# Refining a Nanobody Against a Thymidylate Synthase: A Worked Example

The target is the FAD-dependent thymidylate synthase from Negativicutes, and the binder is a nanobody. Residues are numbered sequentially along each chain as shown.

Target sequence: MIKLLSITPNYMEILQTAAGQCYQKNCPAGVIEHIIEAGHLSVLEHCSATFELDCSISVLLQITRHRHLSFTVQSSRGSELTSFYHTNNNALNVSLNEQMHNYSKLLASGGMSFEEAAYMLPKAAKYKLVVTGNFRAWFEYLPKRLCHRAQQEHQDIAAGIKTILAAEAPEIFNRNFMSCDHCSEWGCNFHV

Starting nanobody (the first baseline): QVQLQESGGGLEQPGGSLRLSCATSGVSVSTYNVGWYRQAPGKQRELVATFLKGGTEVYADFVEGRFTISRDNAKNTVYLQMNGLRPEDTAVYYCHAFRDDRRTGSREEYWGQGTQVTVSS

Backbone model:
Amino acid sequence: MIKLLSITPNYMEILQTAAGQCYQKNCPAGVIEHIIEAGHLSVLEHCSATFELDCSISVLLQITRHRHLSFTVQSSRGSELTSFYHTNNNALNVSLNEQMHNYSKLLASGGMSFEEAAYMLPKAAKYKLVVTGNFRAWFEYLPKRLCHRAQQEHQDIAAGIKTILAAEAPEIFNRNFMSCDHCSEWGCNFHV
Amino acid sequence: QVQLQESGGGLEQPGGSLRLSCATSGVSVSTYNVGWYRQAPGKQRELVATFLKGGTEVYADFVEGRFTISRDNAKNTVYLQMNGLRPEDTAVYYCHAFRDDRRTGSREEYWGQGTQVTVSS
């Protein structure tokens, strides 16, 4: 699940005004496109977006390495986790479901804290979080996590974030962030 | 030939419920991202919710937990359960399907004809 909580209103007016400071002129909307294409992304820092989402502990450890994003994460010390990331492997999903059930049984026994029972949680157990980034942070995040070299769950989350950002700020985010035809990665098994 | 057929729109009172359906043909709801946009008179078309092919559910901020998107792969159908309806939910609701080409990044997308949802007392 991914939900938009906030995005900067009138973002094009803000971006055009900020770009105008560099040229001491009026900057039409088309100049923003040229600035992005030239790689001058600092103008994008003046707008931001905030999401609520859930992900496994595996993706949580990856996304929190993005230094220009800010996070508030659900604590497993104060609440029971109830869901897990479903894979394409049915046997694995059956095993994950059994592990989550056993975790809930330990909590129901009444002699164990949430923190103690959490040692049993699989990496696929889901956490809720709020994440905020400026438009540059999101613009630089998307190509890294839409790439097929990223873990599939993280690709799915990045696709969801792009879907919202492309709908809300199409001039900035309705674009191709990754194309294998323009990739310079040597020895990549996903696009050759 | 791709077709998106919406159904389930209508007139409802504030606090009421509706379930929209989008039956797809020519595309698979398991390989396309399929969801809902809405357009009120004099307003821009806006995202409501999307069910991504990977299983991620995406919601706009104004949904506020009132709507739930779901997918039935066997029926090739996407649903929008709309609860706690408000007068501001009055709009034409469009089914939308899209897929980005992994090699070129080009977007392939399709729209339904829309179904009217009206919320008034």

Every structure described here is a computed model, and every effect on binding is a computed interface score rather than a laboratory result.

## Step 1: S28I/D100E

Two substitutions were made together. S28, in the first binding loop (CDR1), had no steady contact with the target. D100, in the third loop (CDR3), formed a salt bridge with the target's K162, a helix residue.

What S28I/D100E does to binding, by prediction, is weaken it, by a plain margin, so the starting design remained the baseline. E100 kept the salt bridge with K162, and I28 still found no steady partner. Elsewhere, the binder's Y59 lost a backbone hydrogen bond with the target's L4. An oily isoleucine with nothing to cover it may have been a cost, but the pair does not show which substitution mattered.

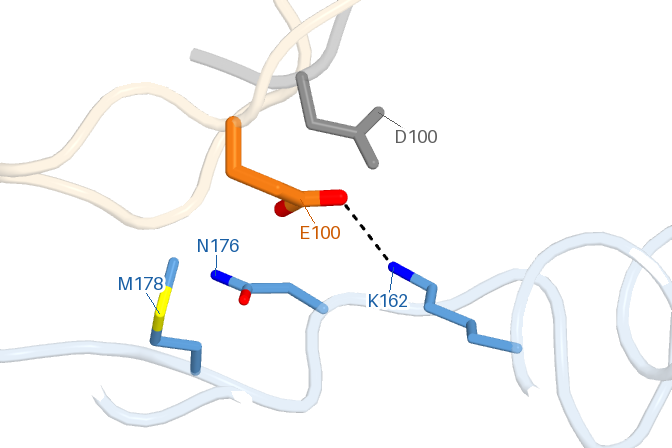
Close-up of D100E near the target's K162, N176 and M178, with the old side chain in gray, the new one in orange and the target's residues in blue. Dashes in these pictures mark polar contacts in a single prediction; a bond that most other predictions lack is treated as absent in the text.

## Step 2: E108T

E108 lies late in CDR3 and made no steady contact with the target. The substitution replaced its negative charge with a small, neutral, polar side chain.

With E108T in place, binding was predicted to rise plainly, and T108 was carried into the new baseline. T108 made no steady contact either, so the contacts do not explain the gain. What the step does show is that a residue outside the direct contacts can still matter to the prediction.

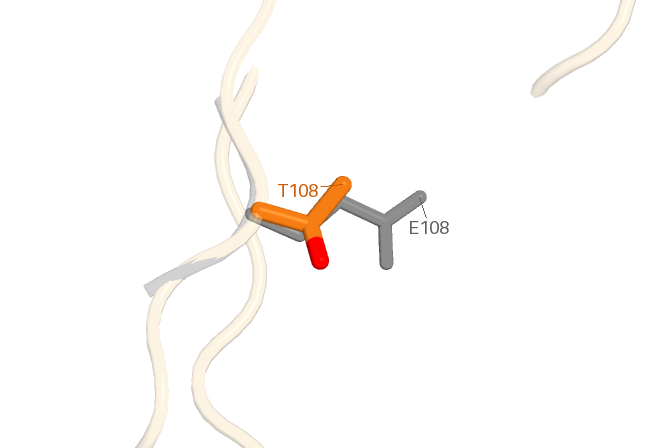
Close-up of E108T, where no target residue is close enough to be drawn.

## Step 3: E57L

E57 sits in the second binding loop (CDR2). Its backbone was hydrogen-bonded to the backbone of the target's I2, on a strand, while its charged side chain had no recorded contact of its own. Leucine is similar in size but oily.

E57L was evaluated for its effect on binding to the target, and the computed call was strongly unfavorable. The baseline kept E57. The backbone bond to I2 survived, and the binder's D61 even gained a salt bridge with the target's K3. Against that, L47 lost its contact with A167, and Y59 lost both its packing against K3 and its backbone bond with L4. The likely lesson is that this position suits a charged side chain better than an oily one that finds no target surface to cover.

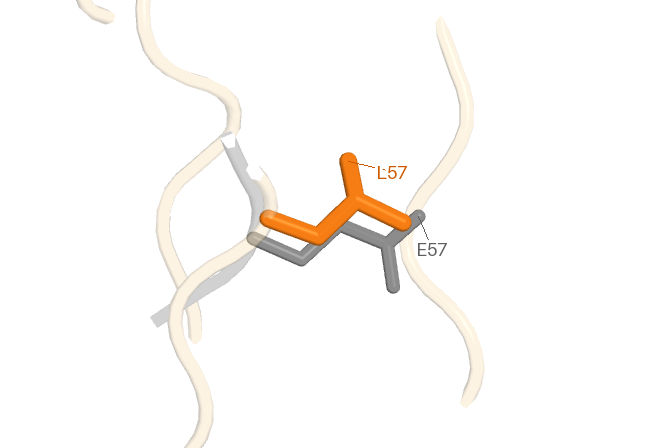
Close-up of E57L, where no target residue is close enough to be drawn.

## Step 4: T56H/G105L

T56, in CDR2, rested against the target's I2. G105, in CDR3, made only slight contact with the target's N176. One substitution brought in a polar ring, the other a bulky oily side chain.

Relative to the baseline, T56H/G105L was predicted to make a much poorer binder of the target, and both changes were dropped. Neither new side chain could be placed with confidence, so their contacts cannot be read. Histidine is larger and more polar than a neighbor of I2 would ideally be, which may have contributed, but the pair leaves the blame undivided.

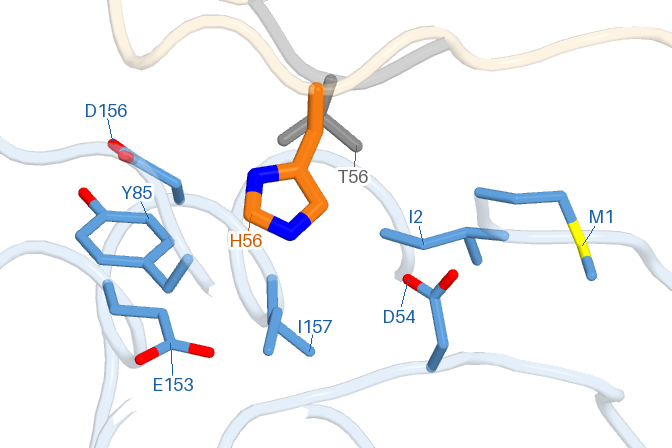
Close-up of T56H, with the target's M1, I2, D54, Y85, E153, D156 and I157 drawn.

## Step 5: G105V/R107D

G105 again made its slight contact with N176. R107, also in CDR3, lay close to the target's K162, and the two positive charges would be expected to repel each other. Aspartate reversed the charge at 107, while valine added bulk at 105.

The predicted effect of G105V/R107D on binding was negative, and large; the baseline stood. Neither new residue made a steady contact, so D107 did not pair with K162. The whole binder settled differently: L47 and L52 picked up contacts with T163, D156 and G160 on the target's helices, but Y59 lost its backbone bonds with I2 and L4 and its packing on K3. Losing that hold on the strand is a plausible reason for the drop. Removing a like charge on paper is no guarantee of a gain if the pose moves.

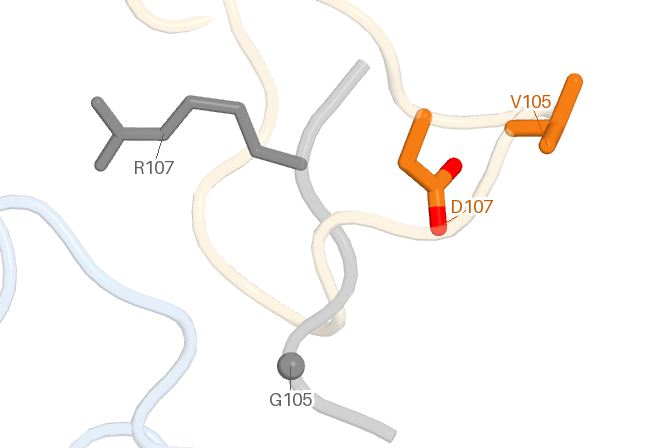
Close-up of R107D and G105V, with the old binder laid onto the new pose and no target residue close enough to be drawn.

## Step 6: D100Q/R107Y

Both substitutions faced K162. D100 held it in a salt bridge, and R107 sat near it with the same charge. Glutamine is polar but uncharged; tyrosine offers an aromatic ring and a hydroxyl.

What D100Q/R107Y does to binding, in the model, is weaken it severely, and neither change was kept. Y107 did engage K162, through both a hydrogen bond and packing, but Q100 turned to M178 and the salt bridge was gone. The pose shifted as well. L47 exchanged A167 for T163, the loop gained contacts with D156, and Y59 again lost K3 and its backbone bond with L4. A neutral side chain cannot replace an acid's charge pairing with lysine, which may account for part of the loss.

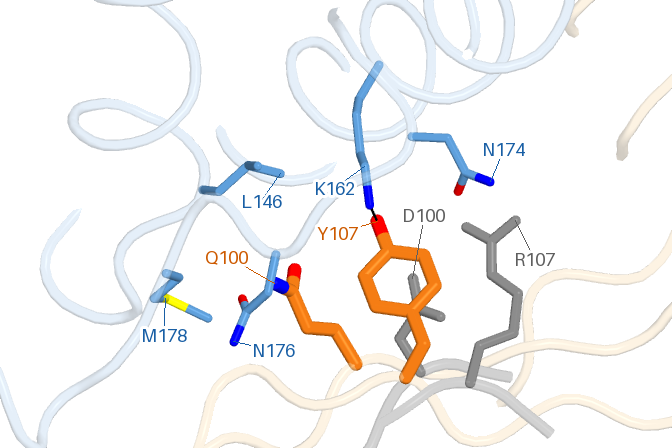
Close-up of D100Q and R107Y, with the target's L146, K162, N174, N176 and M178 drawn.

## Step 7: G54S/R102S

G54, in CDR2, lightly touched D156 on a target helix. R102, in CDR3, lay against H148 in a target loop and also bonded to it through its own backbone. Serine, small and polar, went into both places.

With G54S/R102S in place, binding was predicted to rise plainly, and both serines joined the baseline. S54 now sat firmly against D156, while S102 kept only faint contact with H148 and M178. A small polar side chain is a natural neighbor for an acid, so S54 may have helped; the two changes were not separated, however, and the contacts around R102 had actually thinned.

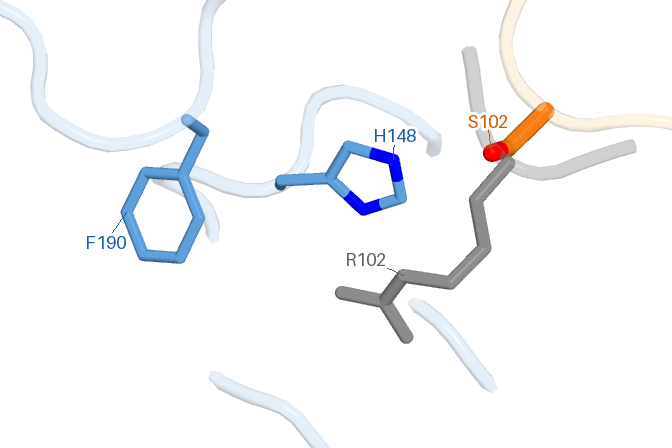
Close-up of R102S, with the target's H148 and F190 drawn.

## Step 8: S54M

This single substitution returned to position 54, where S54 was in contact with D156. Methionine is longer, flexible and oily.

S54M was evaluated for its effect on binding to the target, and the predicted call was strongly unfavorable. S54 stayed. M54 still lay against D156, so what changed was the kind of contact, not its presence. An oily side chain offers little to a charged acid, which is the likeliest reading.

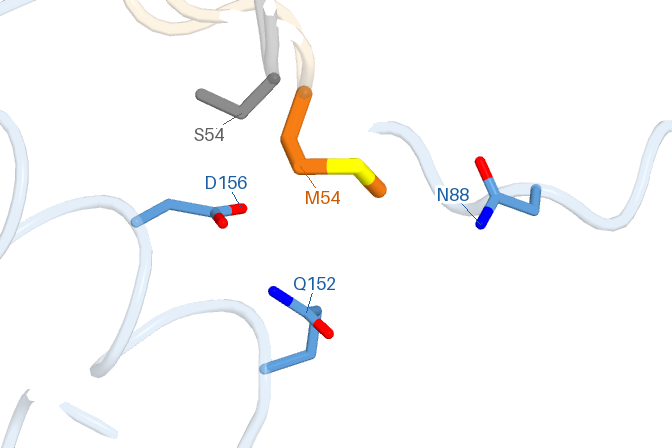
Close-up of S54M, with the target's N88, Q152 and D156 drawn.

## Step 9: T50Y/E57M

T50, in CDR2, grazed the target's T163. E57 still contributed its backbone bond with I2. Tyrosine brought a large ring to position 50, and methionine replaced the charge at 57 with an oily chain.

Relative to the baseline, T50Y/E57M was predicted to make a far poorer binder of the target, and the baseline was unchanged. Y50 gained firm contact with T163 and M57 kept the backbone bond, but L47 lost I164. The bulk at 50 may have disturbed its surroundings, and the lost charge at 57 may also have hurt, as leucine there had done. The pair cannot apportion the cost.

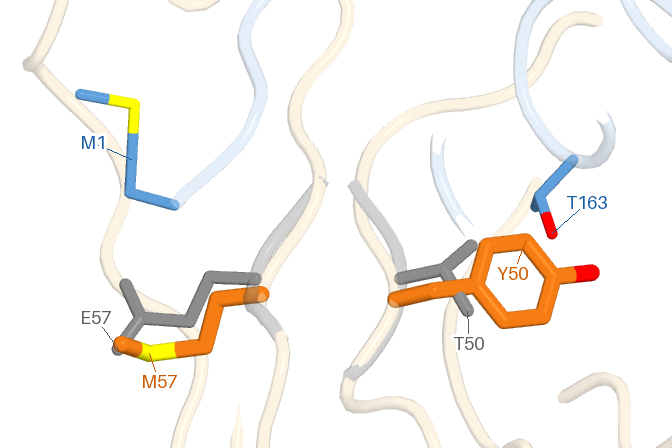
Close-up of E57M and T50Y, with the target's M1 and T163 drawn.

## Step 10: S106A

S106, in CDR3, had no steady contact with the target. Alanine removed only its hydroxyl.

The predicted effect of S106A on binding was neutral, so the baseline kept S106. A106 made no steady contact either. The neighboring R103 lost its packing on the target's V192, evidently without much consequence for the score. A small change to a side chain that touches nothing would be expected to matter little.

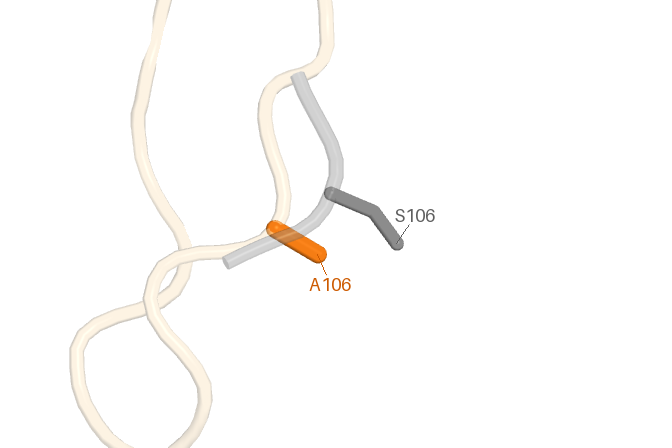
Close-up of S106A, where no target residue is close enough to be drawn.

## Step 11: T56I/D100E

T56 rested against I2. D100, in the baseline as it now stood, had only slight contact with K162 in place of its earlier salt bridge. Isoleucine added oily surface at 56, and glutamate kept the charge at 100 on a longer side chain.

What T56I/D100E does to binding, according to the model, is strengthen it plainly, and both substitutions entered the baseline. I56 reached I2, D156 and I157, and E100 formed a salt bridge with K162. L52 gave up its contact with A159. Oily surface against the two isoleucines and an acid paired with a lysine are both sound chemistry, though their shares in the gain are unknown.

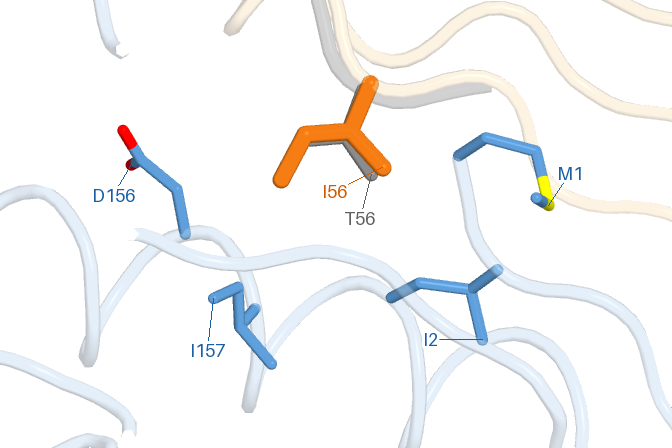
Close-up of T56I, with the target's M1, I2, D156 and I157 drawn.

## Step 12: I56V/Y59R

I56 covered I2, D156 and I157. Y59, at the end of CDR2, lay against M1 and K3 and made backbone bonds with I2 and L4. Valine trimmed the first side chain slightly; arginine replaced the second's ring with a positive charge.

With I56V/Y59R in place, binding was predicted to fall a long way, and the baseline kept I56 and Y59. V56 held I2 and D156 but not I157. R59 retained only the backbone bond with I2, and nearby V58 lost I2 while D61 lost L4. Placing a positive charge near the target's K3, where an aromatic ring had been, is a likely cause, although the valine was changed at the same time.

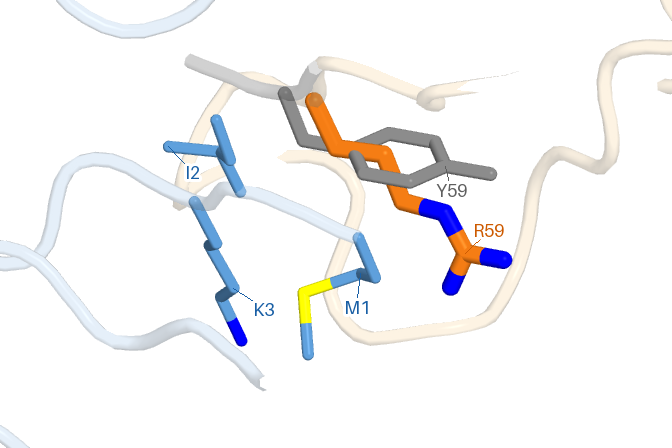
Close-up of Y59R, with the target's M1, I2 and K3 drawn.

## Step 13: R103Y/G105L

R103, in CDR3, packed against V192 in a target loop, and G105 lightly touched N176. Tyrosine and leucine both offered more nonpolar surface.

R103Y/G105L was evaluated for its effect on binding to the target, and the computed call was neutral. The baseline did not change. Y103 kept V192, and L105 made new contacts with N176 and M178. Added contact did not bring a predicted gain, perhaps because covering loop residues at this edge is worth little.

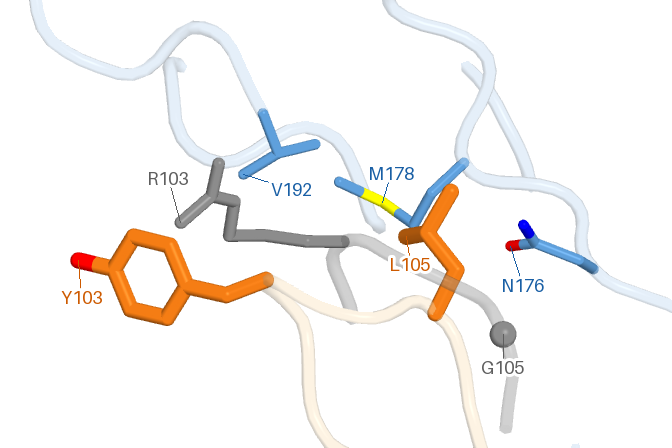
Close-up of R103Y and G105L, with the target's N176, M178 and V192 drawn.

## Step 14: I56V/V58I

I56 touched I2, D156 and I157; V58, also in CDR2, touched I2, G160 and I164. The substitutions shortened one oily side chain and lengthened the other.

Relative to the baseline, I56V/V58I was predicted to make an equivalent binder of the target, and I56 and V58 were retained. V56 lost I157, while I58 kept its partners and added T163. With oily character preserved at both positions, the small trade in size probably evened out.

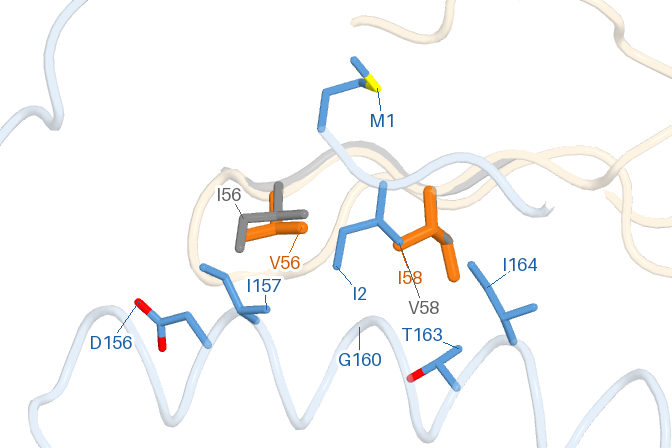
Close-up of V58I and I56V, with the target's M1, I2, D156, I157, G160, T163 and I164 drawn.

## Step 15: S54G/I56T

S54 lay against D156, and I56 covered I2, D156 and I157. Both substitutions restored the residues of the starting design.

The predicted effect of S54G/I56T on binding was strongly negative, so S54 and I56 remained in the baseline. G54 only skimmed D156, and T56 kept I2 alone. S102 gained packing on H148, which did not make up the difference. The loss of contact with the helix at D156 and I157 is the probable reason, shared between the two positions in unknown proportion.

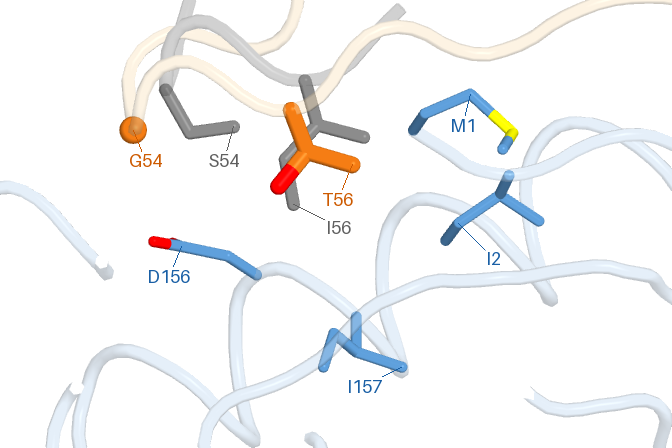
Close-up of I56T and S54G, with the target's M1, I2, D156 and I157 drawn.

## Step 16: E57D

E57 offered its backbone bond with I2. Aspartate carries the same charge on a shorter side chain.

What E57D does to binding, as predicted, is leave it about as it was, and E57 was kept. D57 preserved the bond with I2, and its side chain added packing on M1 and a hydrogen bond to the M1 backbone. Y59 lost its own contact with M1, which may have offset the gain.

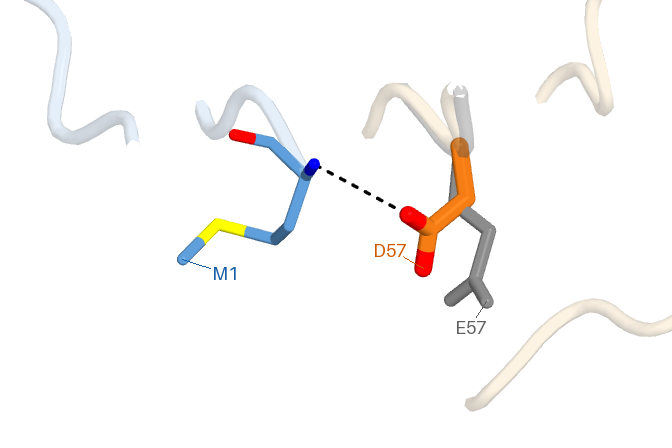
Close-up of E57D, with the target's M1 drawn.

## The final design

The best design overall carries G54S, T56I, D100E, R102S and E108T. It is predicted to bind far better than the starting nanobody, and its interface is modelled with confidence.

Final nanobody: QVQLQESGGGLEQPGGSLRLSCATSGVSVSTYNVGWYRQAPGKQRELVATFLKSGIEVYADFVEGRFTISRDNAKNTVYLQMNGLRPEDTAVYYCHAFREDSRTGSRTEYWGQGTQVTVSS

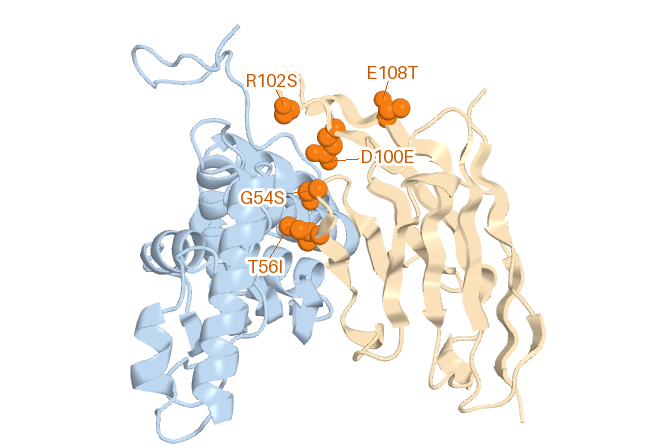
The whole final complex, with the target in pale blue, the binder in pale orange and the side chains that differ from the start shown as orange spheres.

## What this target wants from a binder

The predictions favor a CDR2 that lies along the target's first strand and reaches the neighboring helix. Position 56 favors an oily, branched side chain: isoleucine covers I2, D156 and I157, and valine was tolerated alongside V58I. Position 54 favors a small polar residue beside D156; methionine there, tested alone, was heavily penalized. Position 57 favors an acid, since aspartate matched glutamate while leucine alone, and methionine in a pair, fell far behind. Y59 is best kept for its ring and its backbone bonds along the strand; arginine did badly there, though only in a pair. L47 and V58 add oily contact with I164, and V58I was tolerated.

In CDR3, position 100 favors an acid to pair with K162. The case for glutamate over aspartate is less certain, because it appeared once in a losing pair and once in a winning one. R107 looks like a liability beside K162, yet both replacements came in pairs that moved the pose and scored far worse, so it is safer left alone. Position 103 can hold V192 with either arginine or tyrosine, and S106A changed little. Threonine at 108 was favored over glutamate for reasons the contacts do not reveal.

The predictions advise against oily side chains beside D156 or at position 57, against added positive charge near K3, and against any change that costs the binder its hold on the strand. They also caution against counting contacts: several substitutions gained new ones and were still predicted to bind no better, or much worse.